# Fitting a nanobody to the psi subunit of DNA polymerase III

This site asks one binder to handle two kinds of chemistry: a helical surface where greasy side chains lie among charged ones, and loops whose exposed backbone needs hydrogen-bond partners. The target is the DNA polymerase III psi subunit of Vibrio tapetis, and the binder is a nanobody. All structures and effects described here are computational predictions, judged at the interface rather than measured.

Target sequence: MSQHPYLEEMQIDQWIIHRPDNLVYGKDTRVISLSDDCLLLLVASGIPVGNDVEFFAKVAKSFGVALSQAQFIQASALDNVEVNDSTEWIWLTGMPEAAIQAVKQRWPDKKILSSLPLNQINDNNIERRALWQQIKSYE

Starting nanobody: QVQLVESGGGLVQAGDSLRLSCAASGRTENTYRMGWFRQAPGKERERVASIGQFGLYKDYADSVKGRFTISRDNAKRTLYLQMNTLKPEDTAVYYCAAYDFSGQDYWGQGTQVTVSS

A model of the two together, with the target as the first chain:
Amino acid sequence: MSQHPYLEEMQIDQWIIHRPDNLVYGKDTRVISLSDDCLLLLVASGIPVGNDVEFFAKVAKSFGVALSQAQFIQASALDNVEVNDSTEWIWLTGMPEAAIQAVKQRWPDKKILSSLPLNQINDNNIERRALWQQIKSYE
Amino acid sequence: QVQLVESGGGLVQAGDSLRLSCAASGRTENTYRMGWFRQAPGKERERVASIGQFGLYKDYADSVKGRFTISRDNAKRTLYLQMNTLKPEDTAVYYCAAYDFSGQDYWGQGTQVTVSS
Repeated sequence: MSQHPYLEEMQIDQWIIHRPDNLVYGKDTRVISLSDDCLLLLVASGIPVGNDVEFFAKVAKSFGVALSQAQFIQASALDNVEVNDSTEWIWLTGMPEAAIQAVKQRWPDKKILSSLPLNQINDNNIERRALWQQIKSYE
Repeated sequence: QVQLVESGGGLVQAGDSLRLSCAASGRTENTYRMGWFRQAPGKERERVASIGQFGLYKDYADSVKGRFTISRDNAKRTLYLQMNTLKPEDTAVYYCAAYDFSGQDYWGQGTQVTVSS
């Protein structure tokens, strides 16, 4: 039984195949399309649980995004994601600096947040301040 | 439209290394995956390696694991294949390929790699 109602709202259908798979074999090459209502893409090593979901929801609310407007993918799936025009925010957690820069280059008009994994910033005032400064820079 | 041009093929001896390059031009921003394929005479084309748009997931055929390394430089729009410890069985025409998000695939004309014993 789920103890985290946000997990049900954050489920991501990353196994849907939208295109012929004539270049590669295997399930990890599938294209991932975000819903037309997705304003925020969270990229993390795993689905947030417990206090991390609450923290994520509070941060997203601070820049006007409800949980129902967010989707989550694992970092390994980022290679296969197609973002759409509705997606304003991409939040990269625990990503190498080279990947962060590649995302900024690929989507220069999106608002990119980068941070440590959620469980390493929730109780860390220095990391929370750094994240808030990024959010404010897009005002 | 995306255009792909391979280079770096040649004649080498078993045990040698080669580095293939694939220059991409045109509307390359929508290519989410690129790869290398090869075709030996009389055989079907086979996948050698593939890499996603951010290089986070790389895939290799069993026959080349540990010997070949795929990499991608998005700023230069170039795909690479580093081929180490080459064997005669690696002799083939090597093709660069790309997929875009609309389901279109693109192919180069190929570069010959010949490995003599």

Numbering runs sequentially along each chain, without an antibody scheme. At the start, the binder's CDR2 backbone hydrogen-bonds to target Asp79, while its Phe54 and Leu56 lie against the helices. In CDR3, Tyr99 touches target Leu23, and Phe101 rests on target Val31, Val81 and Glu82. Each step mutates the best design so far and is compared with it.

## Step 1: N30R/M34Y

N30R/M34Y, in CDR1, is expected to help. Binder Asn30 only grazes target Arg106, whereas the longer, positive Arg30 forms a salt bridge with target Glu82. The binder's Thr31 backbone and Gln53 also gain hydrogen bonds to Arg106. Position 34 makes no lasting contact as either residue, so the salt bridge is the likelier contributor, though the pairing prevents proof. Both mutations are kept.

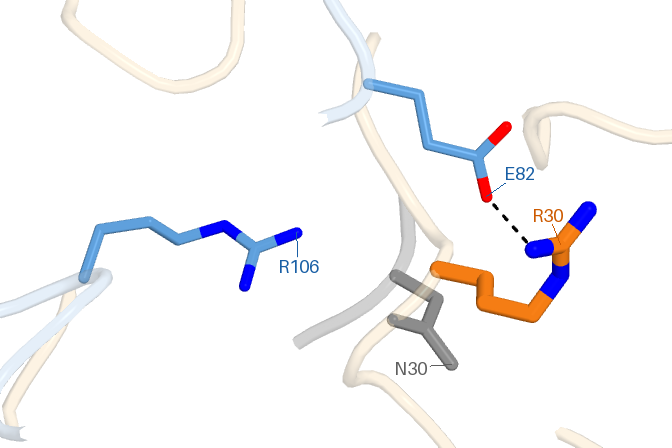
N30R, with the old side chain in gray, the new one in orange, and target Glu82 and Arg106 in blue. Dashes in these pictures mark polar contacts in a single prediction; only those that persist from model to model count as bonds in the text.

## Step 2: Y57M

The predicted effect of Y57M, in CDR2, is positive. The flexible methionine keeps the backbone hydrogen bond that tyrosine makes to target Asp79, while binder Gln53 loses its bond to the backbone of target Leu78. These contacts do not explain the gain. Met57 is carried forward.

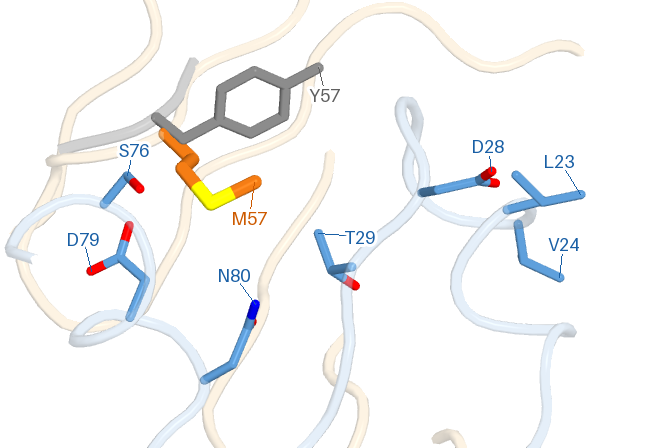
Y57M near target Asp28, Thr29, Ser76, Asp79 and Asn80.

## Step 3: G52L/F101N

G52L/F101N is predicted to be very harmful, and no reliable complex emerges. Binder Gly52 sits at the edge of target Asp79, where leucine may not fit. Asn101 replaces a ring lying across target Val31, Asn80, Val81 and Glu82 with a small polar group. Either could be responsible, and neither is kept.

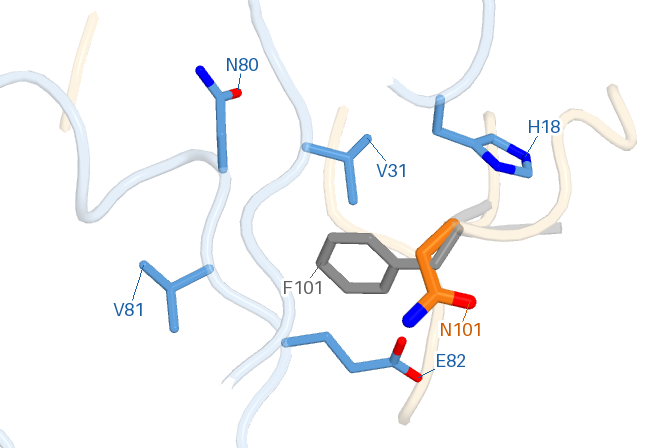
F101N overlaid on the earlier pose, near target Val31, Asn80, Val81 and Glu82.

## Step 4: F54P

On its own, F54P is expected to hurt badly, leaving the binding arrangement uncertain. The binder's Phe54 nestles among target Leu78, Asp79, Ala102, Val103, Arg106 and Trp107, and its backbone bonds to Asp79. Proline removes the ring, restricts the loop and has no backbone NH to donate, so it probably undermines both packing and bonding.

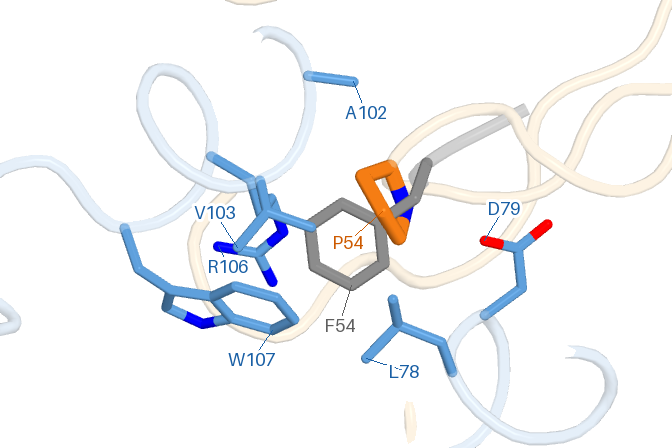
F54P among target Leu78, Asp79, Ala102, Val103, Arg106 and Trp107.

## Step 5: F54Y/Y99R

For F54Y/Y99R, the predicted effect is strongly positive. Binder Tyr54 retains most of phenylalanine's packing and its backbone bond, and adds a hydrogen bond to target Trp107. Binder Tyr99 by now rests on target Tyr25; Arg99 preserves that contact and also hydrogen-bonds to target Thr29 and the Asp21 backbone.

The binder's Arg33 settles against target Lys27 and Thr29, although the Arg106 bonds gained in step 1 disappear. Both new side chains add polar partners while retaining packing, so the credit cannot be divided. Both join the best design so far.

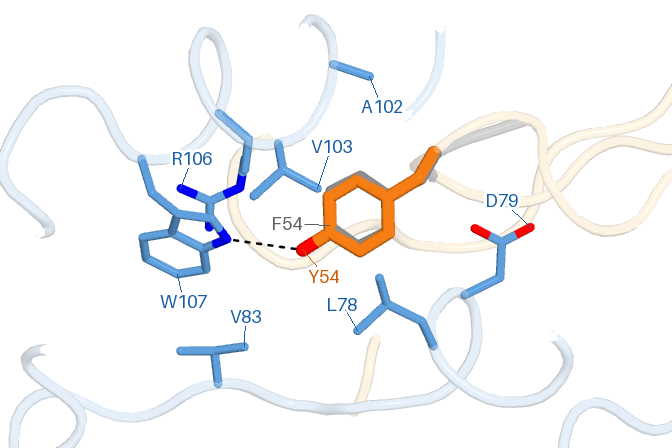
F54Y beside target Leu78, Asp79, Val103, Arg106 and Trp107.

## Step 6: Y54F/L56F

Y54F/L56F is predicted to be harmful. Without its hydroxyl, binder residue 54 loses the hydrogen bond to target Trp107. The larger Phe56 reaches target Ala75 and Ser76 but leaves Pro96, which leucine touches. New hydrogen bonds from binder Gln53 and Gly55 evidently do not compensate. The lost hydroxyl, the added bulk or both may be the cost, and the pair is dropped.

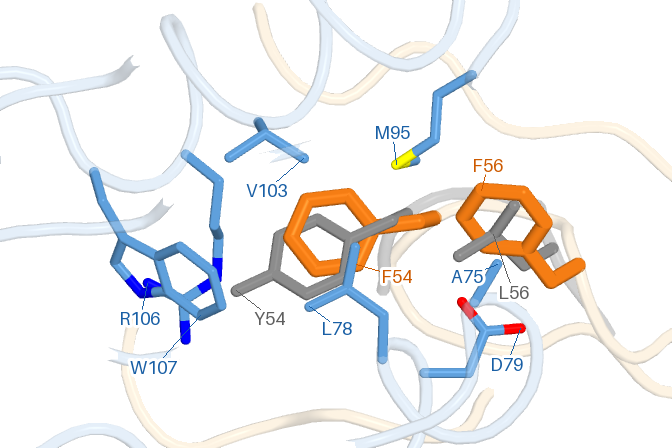
Y54F/L56F with target Ala75, Leu78, Asp79, Met95 and Trp107.

## Step 7: G35E/G103R

G35E/G103R is expected to hurt severely, and the model cannot place the binder with confidence. Binder Gly35 lies just beside target Tyr25, while binder Gly103 in CDR3 has no stable contact. Large charged side chains could crowd the interface or disturb the nanobody's own shape, but the contacts cannot say which. Both glycines stay.

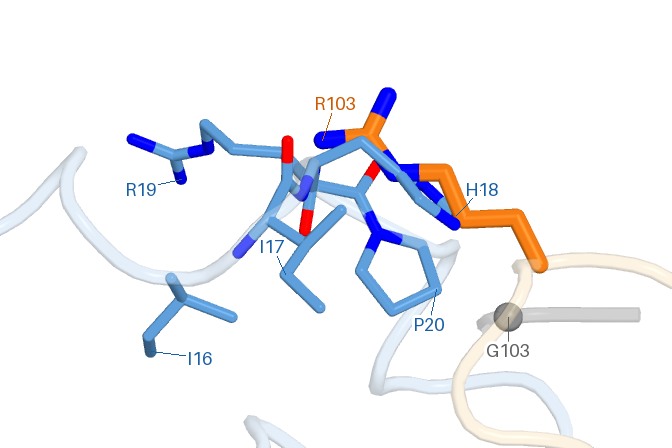
G103R overlaid on the earlier pose, near target residues Ile16 to Pro20.

## Step 8: Y32R/R99K

The predicted effect of Y32R/R99K is strongly negative. Binder Arg32 gains a salt bridge with target Asp28 and a hydrogen bond to Asn80, but gives up tyrosine's packing and backbone bond at target Thr29. Lys99 still touches target Tyr25 but loses both of arginine's hydrogen bonds, perhaps because one amino group cannot span partners as a broad guanidinium can. A new salt bridge does not guarantee a better design, and this one is discarded.

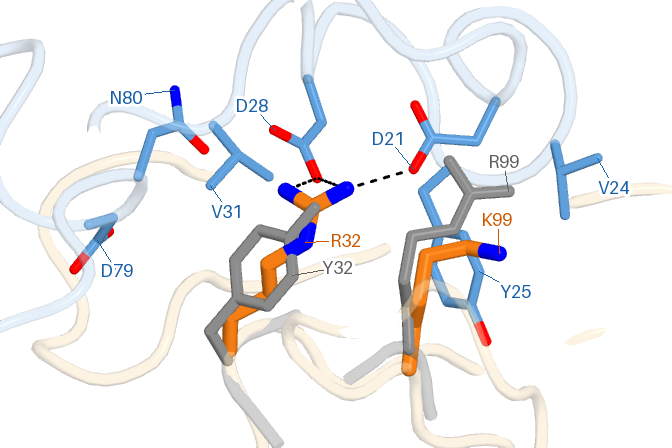
Y32R/R99K with target Asp21, Tyr25, Asp28, Val31 and Asn80.

## Step 9: G35P/R99Y

G35P/R99Y is predicted to be very harmful. Binder Tyr99 touches target Lys27 in place of arginine's contacts with Asp21, Tyr25 and Thr29. Pro35 makes no lasting contact and may distort its strand, and binder Tyr32 lets go of target Thr29. The hold on this target loop appears to loosen, so neither mutation is retained.

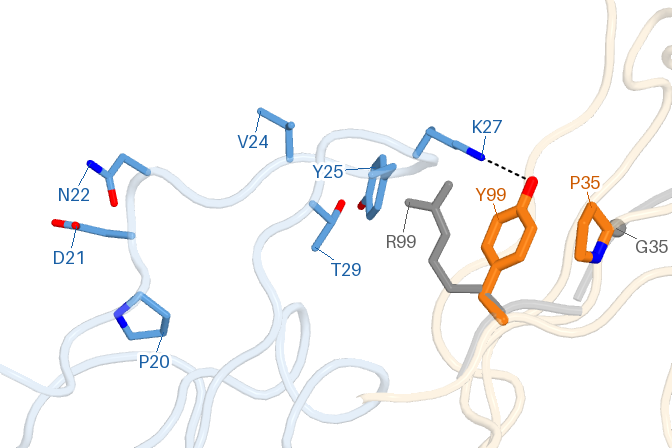
G35P/R99Y near target Asp21, Tyr25, Lys27 and Thr29.

## Step 10: G55E/F101L

G55E/F101L is expected to hurt greatly, with no dependable placement of the binder. Glutamate at binder position 55 would bring a negative charge close to target Asp79 and stiffen a glycine position in CDR2. Leu101 stays hydrophobic but lacks the flat ring that covers target Val31, Val81 and Glu82. Their effects cannot be separated, and both are set aside.

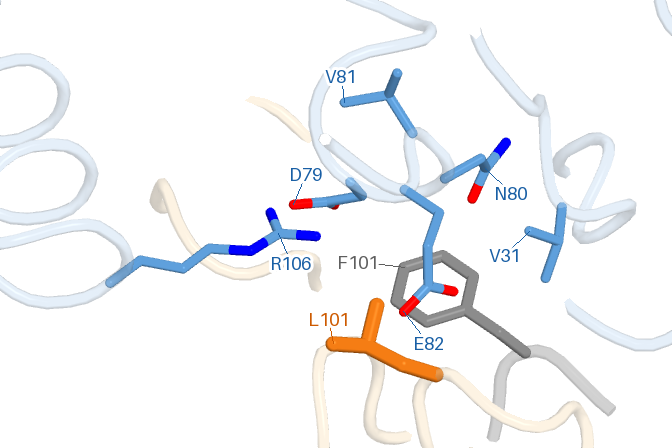
F101L near target Val31, Val81 and Glu82.

## Step 11: Y32E/G52S

With Y32E/G52S, the predicted effect is strongly negative and the complex is unresolved. Binder Glu32 removes the ring that lies on target Thr29, Val31 and Asn80, and adds an acid near an already acidic surface. Even serine may be too large at binder position 52, though the pairing leaves that open. The pair is dropped.

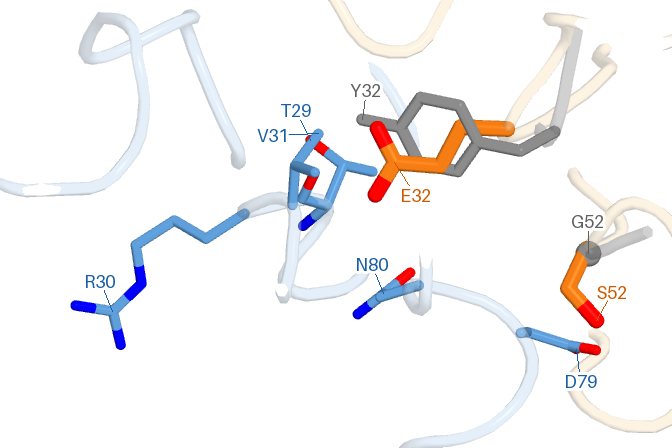
Y32E/G52S overlaid on the earlier pose, near target Thr29, Val31, Asp79 and Asn80.

## Step 12: L56Y/S102A

L56Y/S102A is predicted to be harmful. Binder Tyr56 picks up target Ala75 and Ser76 but loses leucine's packing on Leu78, Asp79 and Ala99, while keeping its backbone bond. Binder residue 102 has no stable contact before or after. Together with step 6, this suggests that branched leucine fits here better than a ring. Leu56 and Ser102 remain.

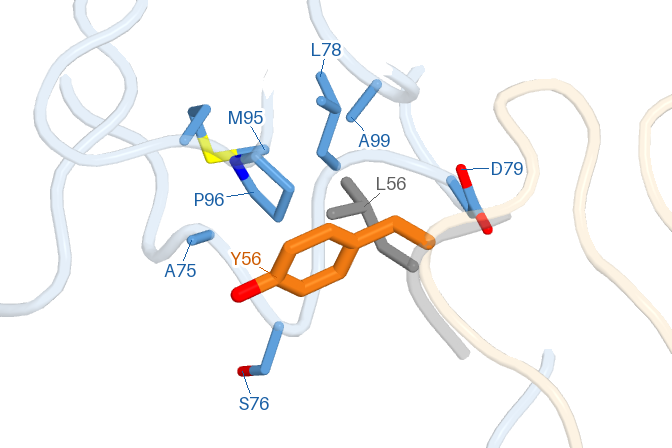
L56Y among target Ala75, Ser76, Leu78, Met95, Pro96 and Ala99.

## Step 13: S102Q/D105S

S102Q/D105S, in CDR3, is expected to hurt substantially. Binder Asp105 hydrogen-bonds to target Tyr25, a contact that the shorter Ser105 does not make, and Gln102 merely brushes target Glu82. The binder's Tyr32 and Arg33 also lose contacts with target Thr29 and Lys27, so Asp105 may help position the wider loop. Neither mutation is kept.

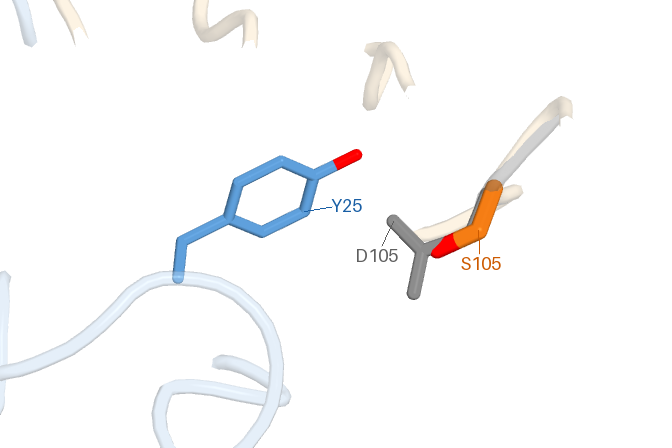
D105S beside target Tyr25.

## Step 14: R30S/R99K

For R30S/R99K, the predicted effect is strongly negative. Binder Ser30 loses the salt bridge to target Glu82. As in step 8, Lys99 keeps only its packing on target Tyr25, so positive charge alone does not seem to reproduce arginine's bonds. Binder Arg33 and Asp59 also slip off target Lys27. Both arginines are retained.

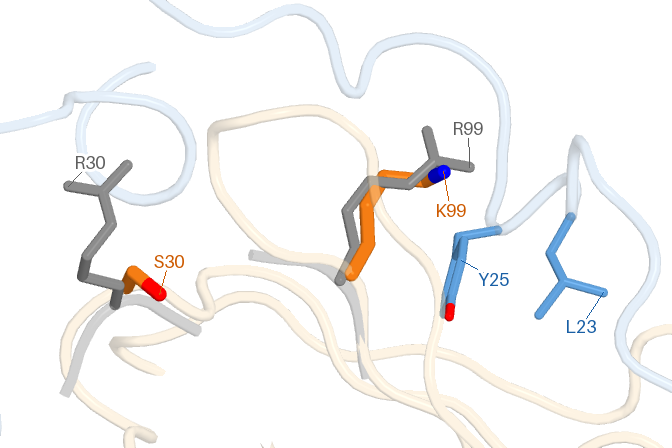
R30S/R99K with the old binder overlaid on the new pose, near target Leu23 and Tyr25.

## Step 15: R99L/F101W

R99L/F101W is predicted to be very harmful and yields no trustworthy complex. Binder Leu99 has no side-chain donors for target Asp21 or Thr29, and Trp101 may be too large for the patch around target Val31 and Val81. Either change might suffice, and both are discarded.

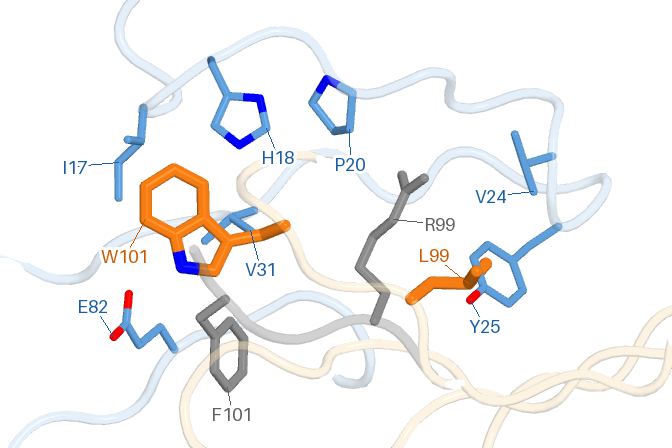
R99L/F101W overlaid on the earlier pose, near target Val24, Tyr25, Val31 and Glu82.

## Step 16: D59E

D59E, in CDR2, is expected to hurt. Binder Asp59 lies against target Gly26 and Lys27, whereas glutamate, one carbon longer, keeps only Gly26. Binder Arg33 and Ala98 gain hydrogen bonds to target Tyr25, but Tyr32, Arg33 and Met57 each lose a packing contact. With charge unchanged, length is the probable cause, and Asp59 stays.

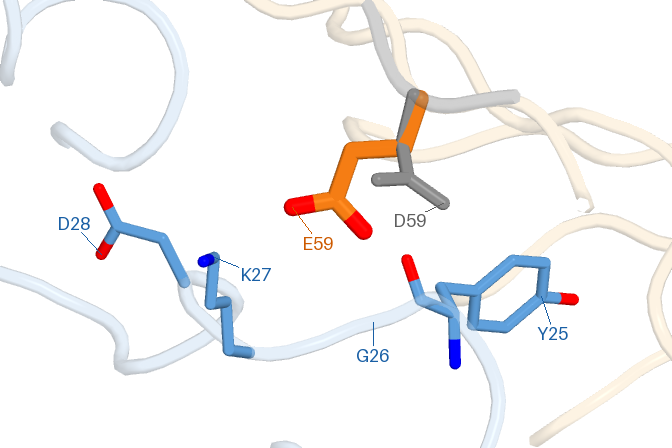
D59E beside target Tyr25, Gly26, Lys27 and Asp28.

## Step 17: S50L/Q53M

The predicted effect of S50L/Q53M, both in CDR2, is strongly negative. Binder Leu50 still touches target Tyr25 but loses serine's bond to its backbone. Met53 packs on target Asp79 and Arg106 and bonds to Asp79 through its own backbone, but lacks glutamine's bonds to the Asp79 and Val81 backbone. Binder Arg72 also comes close to the like-charged Arg106. Greasy side chains seem poor substitutes for these polar ones, and the pair is dropped.

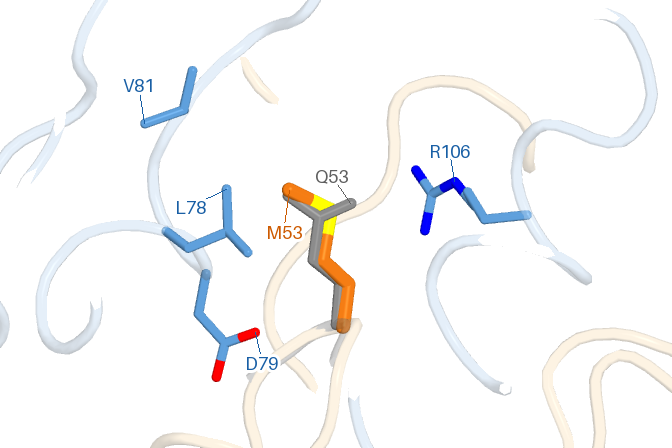
Q53M near target Leu78, Asp79, Val81 and Arg106.

## Step 18: G52E/Y54T

G52E/Y54T is expected to hurt badly, leaving no credible arrangement of the two proteins. Binder Glu52 would put bulk and negative charge beside target Asp79, while Thr54 is probably too short to fill tyrosine's place or reach target Trp107. Neither is carried forward.

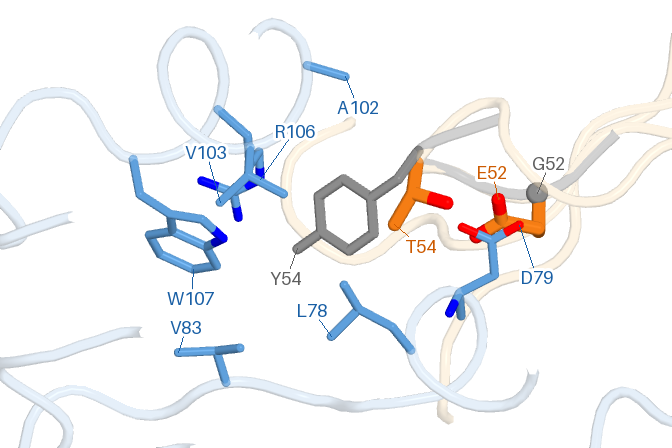
G52E/Y54T overlaid on the earlier pose, near target Leu78, Asp79, Val103 and Trp107.

## What the predictions favor

The best design overall comes from step 5 and carries N30R/M34Y/F54Y/Y57M/Y99R. Its interface is confidently modelled and is predicted to be far better than the starting one.

Final nanobody: QVQLVESGGGLVQAGDSLRLSCAASGRTERTYRYGWFRQAPGKERERVASIGQYGLMKDYADSVKGRFTISRDNAKRTLYLQMNTLKPEDTAVYYCAARDFSGQDYWGQGTQVTVSS

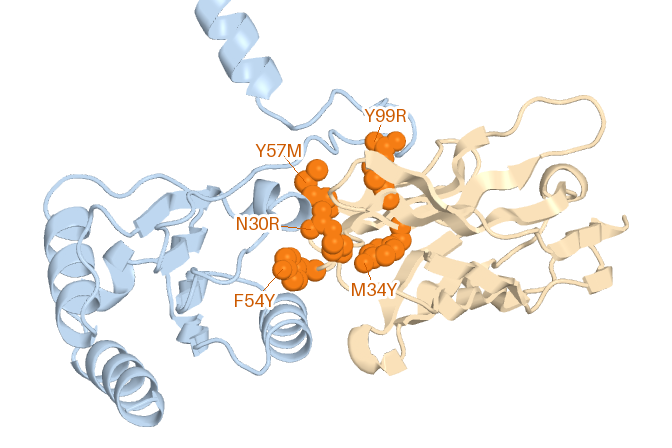
The final complex, with the target in pale blue, the binder in pale orange and the mutated side chains as orange spheres.

On the helical side, the predictions favor an aromatic ring at binder position 54, with tyrosine able to bond to target Trp107, and leucine at 56. The backbones of binder residues 54, 56 and 57 hold target Asp79, supported by the Gln53 amide. Methionine is preferred to tyrosine at 57, for unclear reasons.

Along the target loop from Asp21 to Val31, they favor precisely sized polar side chains on the binder: Arg99, Ser50 and Asp105 around target Tyr25, and Asp59 beside Lys27. The binder's Tyr32 and Phe101 cover target Val31, and its Arg30 pairs with target Glu82.

The changes to avoid in the binder are proline at 54, glutamate at 59, rings at 56, lysine in place of Arg99, greasy replacements for backbone-bonding side chains, and substitutions at Phe101 or at glycines 35, 52, 55 and 103. Only the first two were tried alone, so the other warnings rest on paired mutations and are less certain.